# A nanobody against a Kazal-like domain

The target is a Kazal-like domain-containing protein from Bacteroidota.

Target sequence: MKTPHKLSFFALLITIFMLMGCEREAAVIIPKCVERPQPNCYCPMVYDPVCGCNGVTYSNGCVAGCNGIVDYTKGACNSNHNTM

Starting nanobody, numbered sequentially along the chain: QVQLVESGGGLVQPGGSLRLSCAASGSTVRPLGSGWYRQAPGKQRELVAHITGGGITYYADSVKGRFTISRDNAKNTVYLQMNSLKPEDTAVYYCNEQTVPPGAIIRGLGNVYSSWGQGTQVTVSS

All structures and effects on binding described here are computational predictions, not measurements.

## CDR2 against the target's loops and helix

The first variant puts Y58G into the starting design, our initial baseline. Binder Y58, in CDR2, hydrogen-bonds to target D48 and rests against target N60 and C62. Following Y58G, the target is predicted to be bound far worse than by the baseline. The variant has no reliable placement on the target, so its contacts are unknown. Glycine removes the whole side chain and loosens the backbone, and either could be costly.

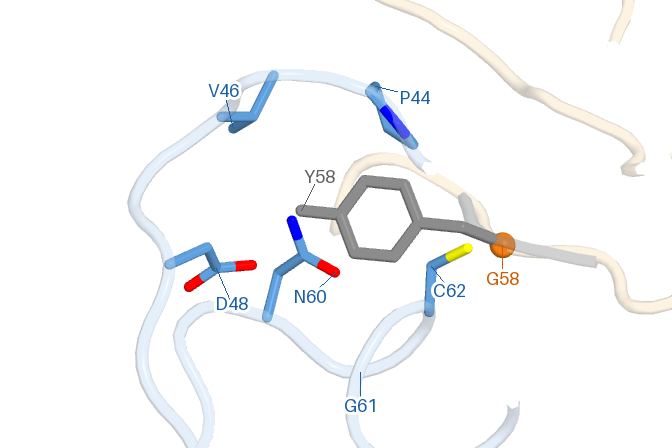
Y58G laid onto the baseline pose near target D48, N60 and C62, with the old residue in gray, the new one in orange and target residues in blue. Only one of the repeated predictions is pictured each time, with dashes for its possible hydrogen bonds; the text goes by what most predictions agree on, which may be fewer bonds.

Next, G53L is examined, at a CDR2 glycine whose backbone hydrogen-bonds to that of target N40. Predicted binding is diminished by it. Where the leucine would sit is uncertain, but the loop may lack room for it or may need a bend that glycine makes more easily. The baseline keeps G53.

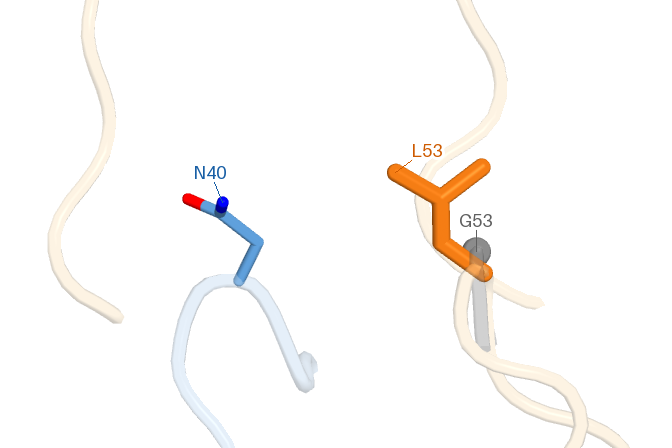
G53L beside target N40.

Y58R replaces the binder tyrosine that meets target D48, N60 and C62 with a long, positively charged side chain. When placed in the baseline, it shifts computed binding very unfavorably. Arginine could in principle pair with target D48, but no dependable pose emerges to support that. A flexible charged chain is probably a poor substitute for a flat ring here.

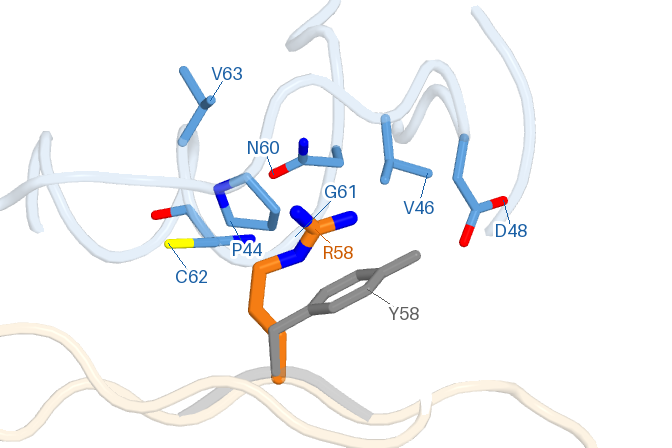
Y58R overlaid on the baseline pose, near target D48, N60, C62 and V63.

Y58H offers the same target patch a smaller ring that can still hydrogen-bond. One would expect this variant to bind much more weakly than the baseline. Its contacts cannot be assigned, but the result suggests that a ring alone is not enough: histidine may be too small or too polar. Y58 stays.

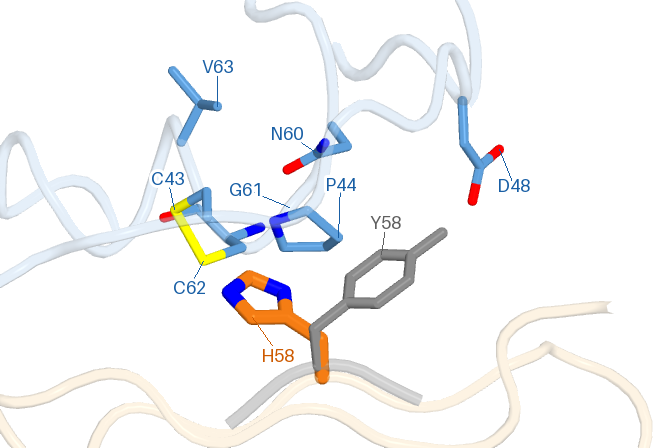
Y58H superimposed on the baseline pose, among target P44, D48, N60 and C62.

H50V alters another CDR2 residue, which hydrogen-bonds to the backbone of target Y42 and leans on target P44. Following this mutation, the modelled complex is far less stable, and H50 is retained. The variant's position on the target is unresolved. Valine's side chain cannot hydrogen-bond and has a shorter reach, so both interactions may suffer.

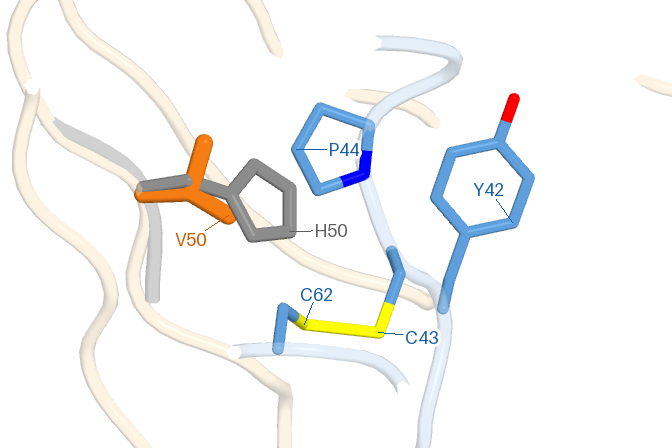
H50V laid onto the baseline pose, with target Y42, C43, P44 and C62.

Y58F removes only the hydroxyl from the binder tyrosine that hydrogen-bonds to target D48. Should it be adopted, the target is expected to be held about equally tightly. The phenylalanine lies against target P44, N60, G61 and C62, without the hydrogen bond. This suggests that the large, mostly nonpolar ring supplies most of what the position contributes. With no gain, the baseline keeps tyrosine.

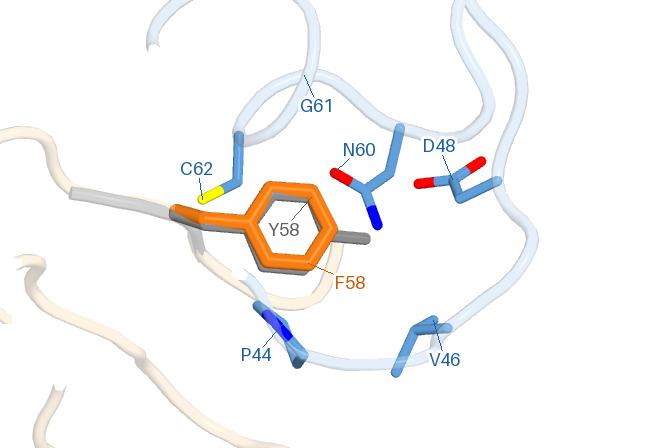
Y58F among target P44, D48, N60, G61 and C62.

## Around target C41 and Y42

T52I+V112L enlarges two binder residues: T52 in CDR2, which touches target C41, and V112 in CDR3, which touches target Y42. With both in place, the target is predicted to be bound far worse, and neither is kept. No trustworthy pose is available. Crowding is plausible, but the loss cannot be assigned to either mutation alone.

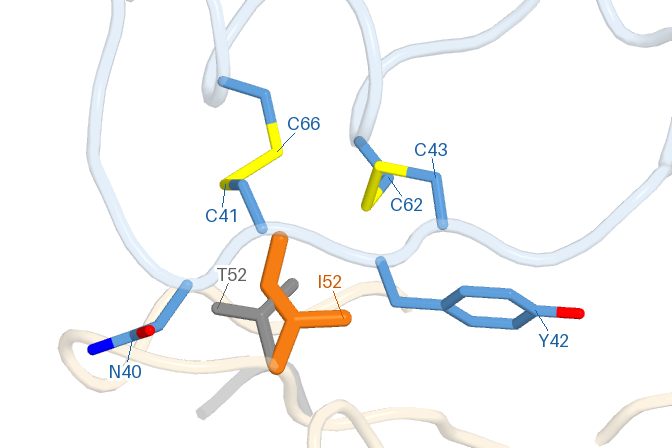
T52I, with the variant laid onto the baseline pose, near target C41, Y42, C62 and C66.

Here V112I is examined, adding one carbon to the CDR3 valine beside target Y42. Predicted binding is enhanced by it, and this variant becomes the baseline. Binder I112 meets the same tyrosine. Isoleucine keeps valine's branch next to the backbone while extending its nonpolar surface, so it probably fits the aromatic ring more fully.

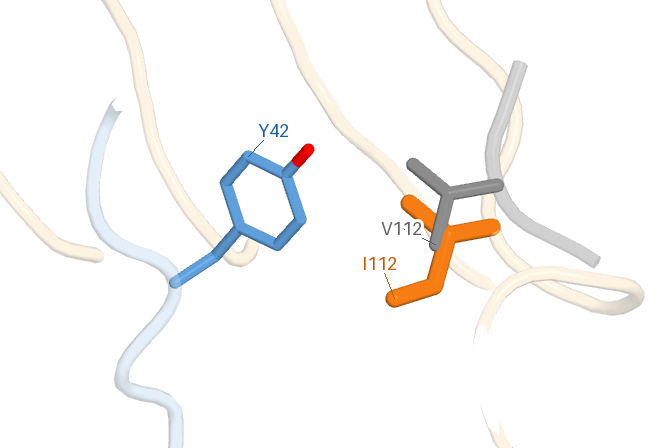
V112I next to target Y42.

## CDR2 side chains along the target helix

I56Y puts an aromatic ring in place of the CDR2 isoleucine that contacts target Q38 and the helical target residues G65 and C66. Placed in the new baseline, it shifts computed binding very unfavorably and is not adopted. The variant's contacts are uncertain. With the neighboring CDR2 residues as they stand, the longer, rigid side chain may be hard to seat against the helix.

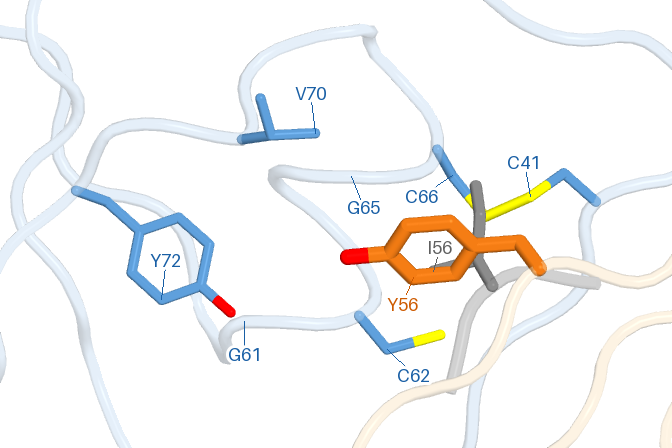
I56Y with target C41, C62, G65, C66 and V70.

T52S takes a methyl group from the binder threonine that touches target C41, leaving its hydroxyl. One would expect this variant to bind much more weakly than the baseline, which stays as it is. The complex is too uncertain to inspect. In this version of the loop, the methyl may fill space or help hold the backbone in shape.

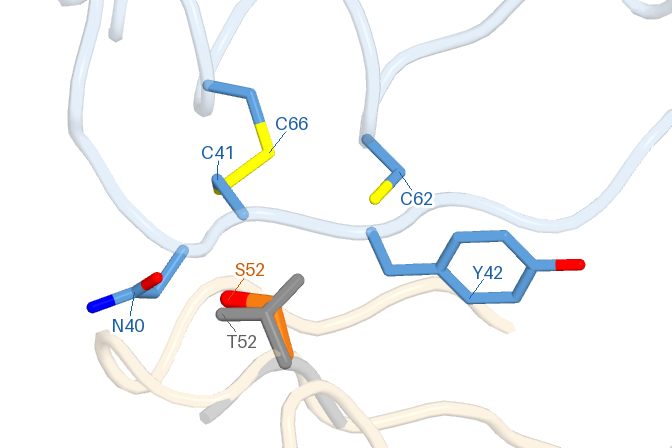
T52S near target N40, C41, Y42, C62 and C66.

Y58D swaps the binder ring that meets target D48, N60 and C62 for a short acid only later; the variant at hand is Y58S, which leaves a small side chain with a hydroxyl. Following Y58S, the modelled complex is far less stable, so it is set aside. No clear pose results. Serine probably can neither cover the surface that the ring covers nor reach target D48.

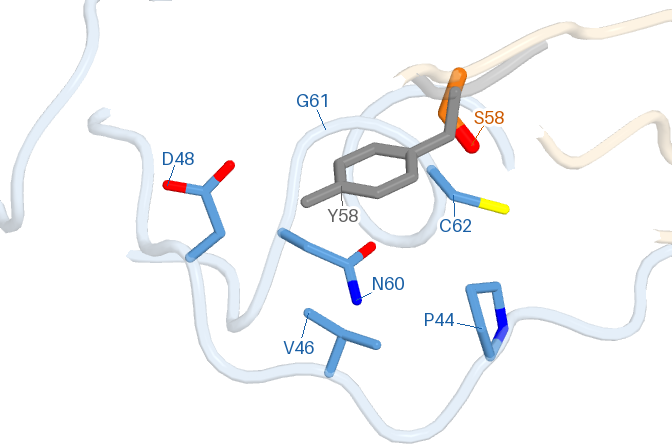
Y58S overlaid on the baseline pose, near target P44, D48, N60 and C62.

Y58D puts a negative charge where the binder tyrosine hydrogen-bonds to target D48. Should it be adopted, the target is expected to be held far more weakly, so Y58 again remains. The new contacts are unknown. Repulsion from target D48 may contribute, although losing the ring could be enough, since uncharged glycine and serine also fare very poorly.

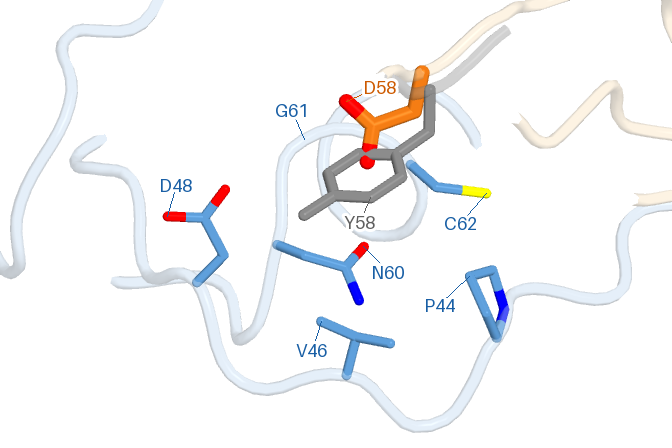
Y58D superimposed on the baseline pose, near target V46, D48, N60 and C62.

## The CDR2 turn between target C41 and the helix

T52S+I56Y changes both the binder threonine at target C41 and the isoleucine at target Q38, G65 and C66. Following the pair, the target is predicted to be bound worse than by the baseline, which is unchanged. The loss is milder than with either mutation alone, hinting that the positions influence each other. Without a reliable pose, the contacts cannot say how.

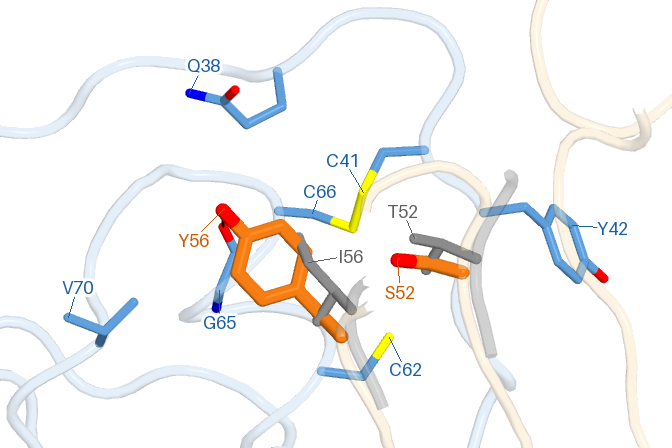
T52S+I56Y with target Q38, C41, C62, G65 and C66.

Now G54P+I56Y is examined. Binder G54 shares a backbone hydrogen bond with target N40, while I56 rests on target Q38, G65 and C66. Predicted binding is enhanced by the pair, which joins V112I in the baseline.

Proline has no backbone NH to donate, and position 54 loses its bond to target N40, touching target C41 instead. Binder Y56 contacts target Q38 and G65, and binder T52 now also reaches target C66. Because I56Y alone is strongly unfavorable on the same background, G54P makes the difference when tyrosine is present. Proline may fix the turn in a shape that accommodates the ring, though its effect alone is untested.

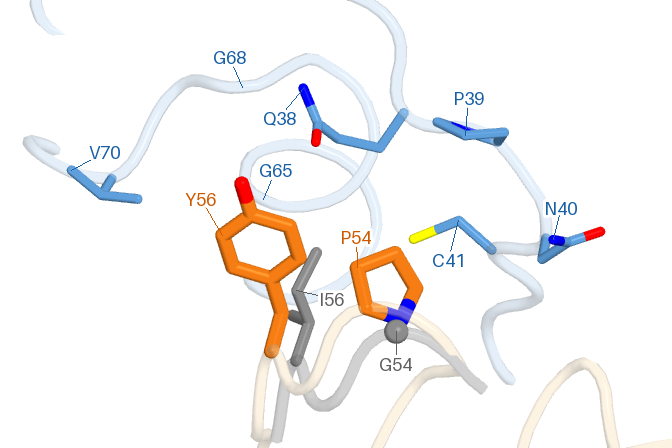
G54P+I56Y beside target Q38, N40, C41 and G65.

T52S is tried in this loop, where the binder threonine touches target C41 and C66. When placed in the baseline, it shifts computed binding very favorably, and it is carried forward.

The serine only grazes target C41, Y42, C62 and C66, but its neighbors gain contacts: binder H50 with target Y42, and binder Y56 with target C62 and C66. Meanwhile binder L47 leaves target V46, and binder G53 loses its backbone bond to target N40. Removing the methyl probably lets the rings settle closer to the target. The same mutation is unfavorable in both backgrounds with G54, so its benefit appears to depend on the proline-containing loop.

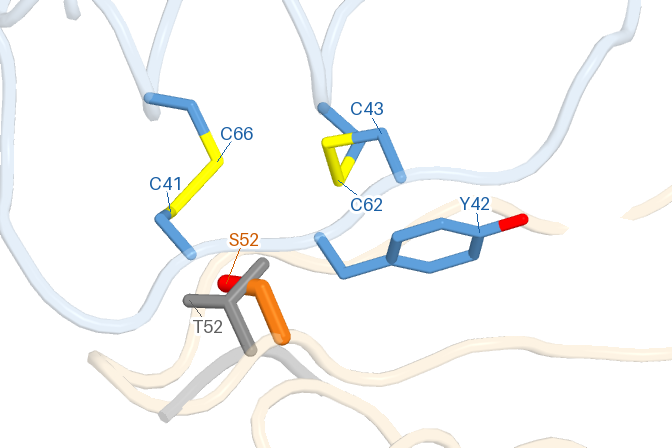
T52S among target C41, Y42, C43, C62 and C66.

P54T+Q98W replaces the CDR2 proline at target C41 and the CDR3 glutamine at target Y42. Following these mutations, the modelled complex is far less stable, and both are dropped. Binder T54 and W98 touch the same partners as before, so the contacts do not explain the loss. A looser turn or an oversized tryptophan could be responsible, and this variant cannot separate them.

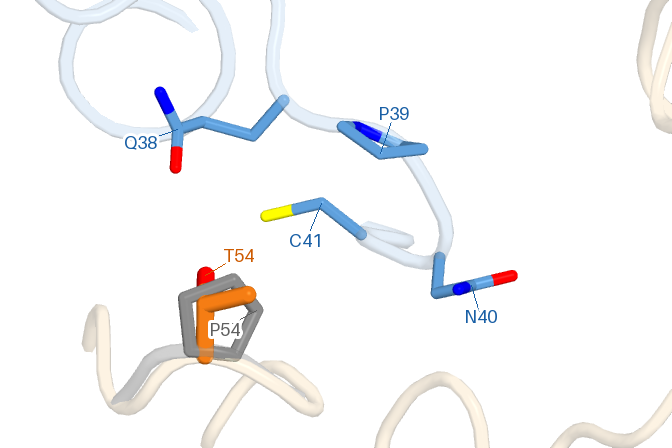
P54T near target Q38, P39, N40 and C41.

Y56P replaces the binder tyrosine that now spans target Q38, C41, C62, G65 and C66. Should it be adopted, the target is expected to be held more weakly, so Y56 stays. Binder P56 keeps all these partners except Q38, while binder P54 picks up target Q38 and N40. The smaller proline probably covers the patch less fully, and it may also strain the backbone.

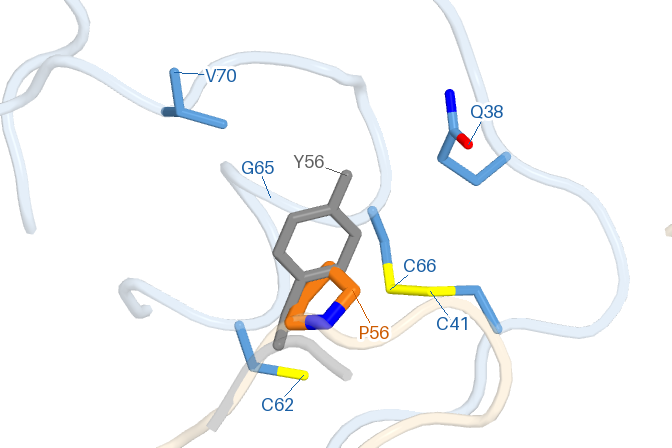
Y56P with target Q38, C41, C62, G65 and C66.

## The interface as a whole

The best design carries T52S+G54P+I56Y+V112I. It is predicted to bind far better than the starting nanobody, with moderate confidence in the modelled interface.

Final sequence: QVQLVESGGGLVQPGGSLRLSCAASGSTVRPLGSGWYRQAPGKQRELVAHISGPGYTYYADSVKGRFTISRDNAKNTVYLQMNSLKPEDTAVYYCNEQTVPPGAIIRGLGNIYSSWGQGTQVTVSS

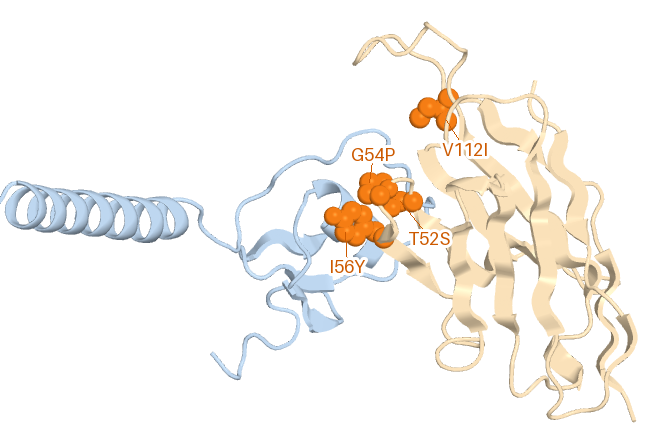
The final complex, with the target in pale blue, the binder in pale orange and the side chains that differ from the start as orange spheres.

The predictions favor a binder whose CDR2 covers the target's Q38 to P44 loop and the helix bearing C62, G65 and C66. Binder position 58 needs a large, mostly nonpolar ring: tyrosine or phenylalanine serves, while glycine, serine, aspartate, arginine and histidine are best avoided. At binder position 50, histidine, which bonds to the backbone of target Y42, is much preferred to valine.

In the binder's CDR2 turn, the predictions favor a combination: small S52, rigid P54 and aromatic Y56. Avoid S52 or Y56 while glycine remains at 54, and avoid leucine at 53 and proline at 56. In CDR3, isoleucine at 112 suits target Y42 better than valine. The bulkier pairs T52I+V112L and P54T+Q98W are both disfavored.

The final model also has binder L32 against target N40 and backbone-bonded to target Y42, binder L47 on target P44, and salt bridges from binder D61 to target K74 and binder K64 to target D48, each with a like charge nearby. These positions are untested, so the clearest predicted preferences are a ring at 58, histidine at 50, isoleucine at 112, and S52, P54 and Y56 kept together.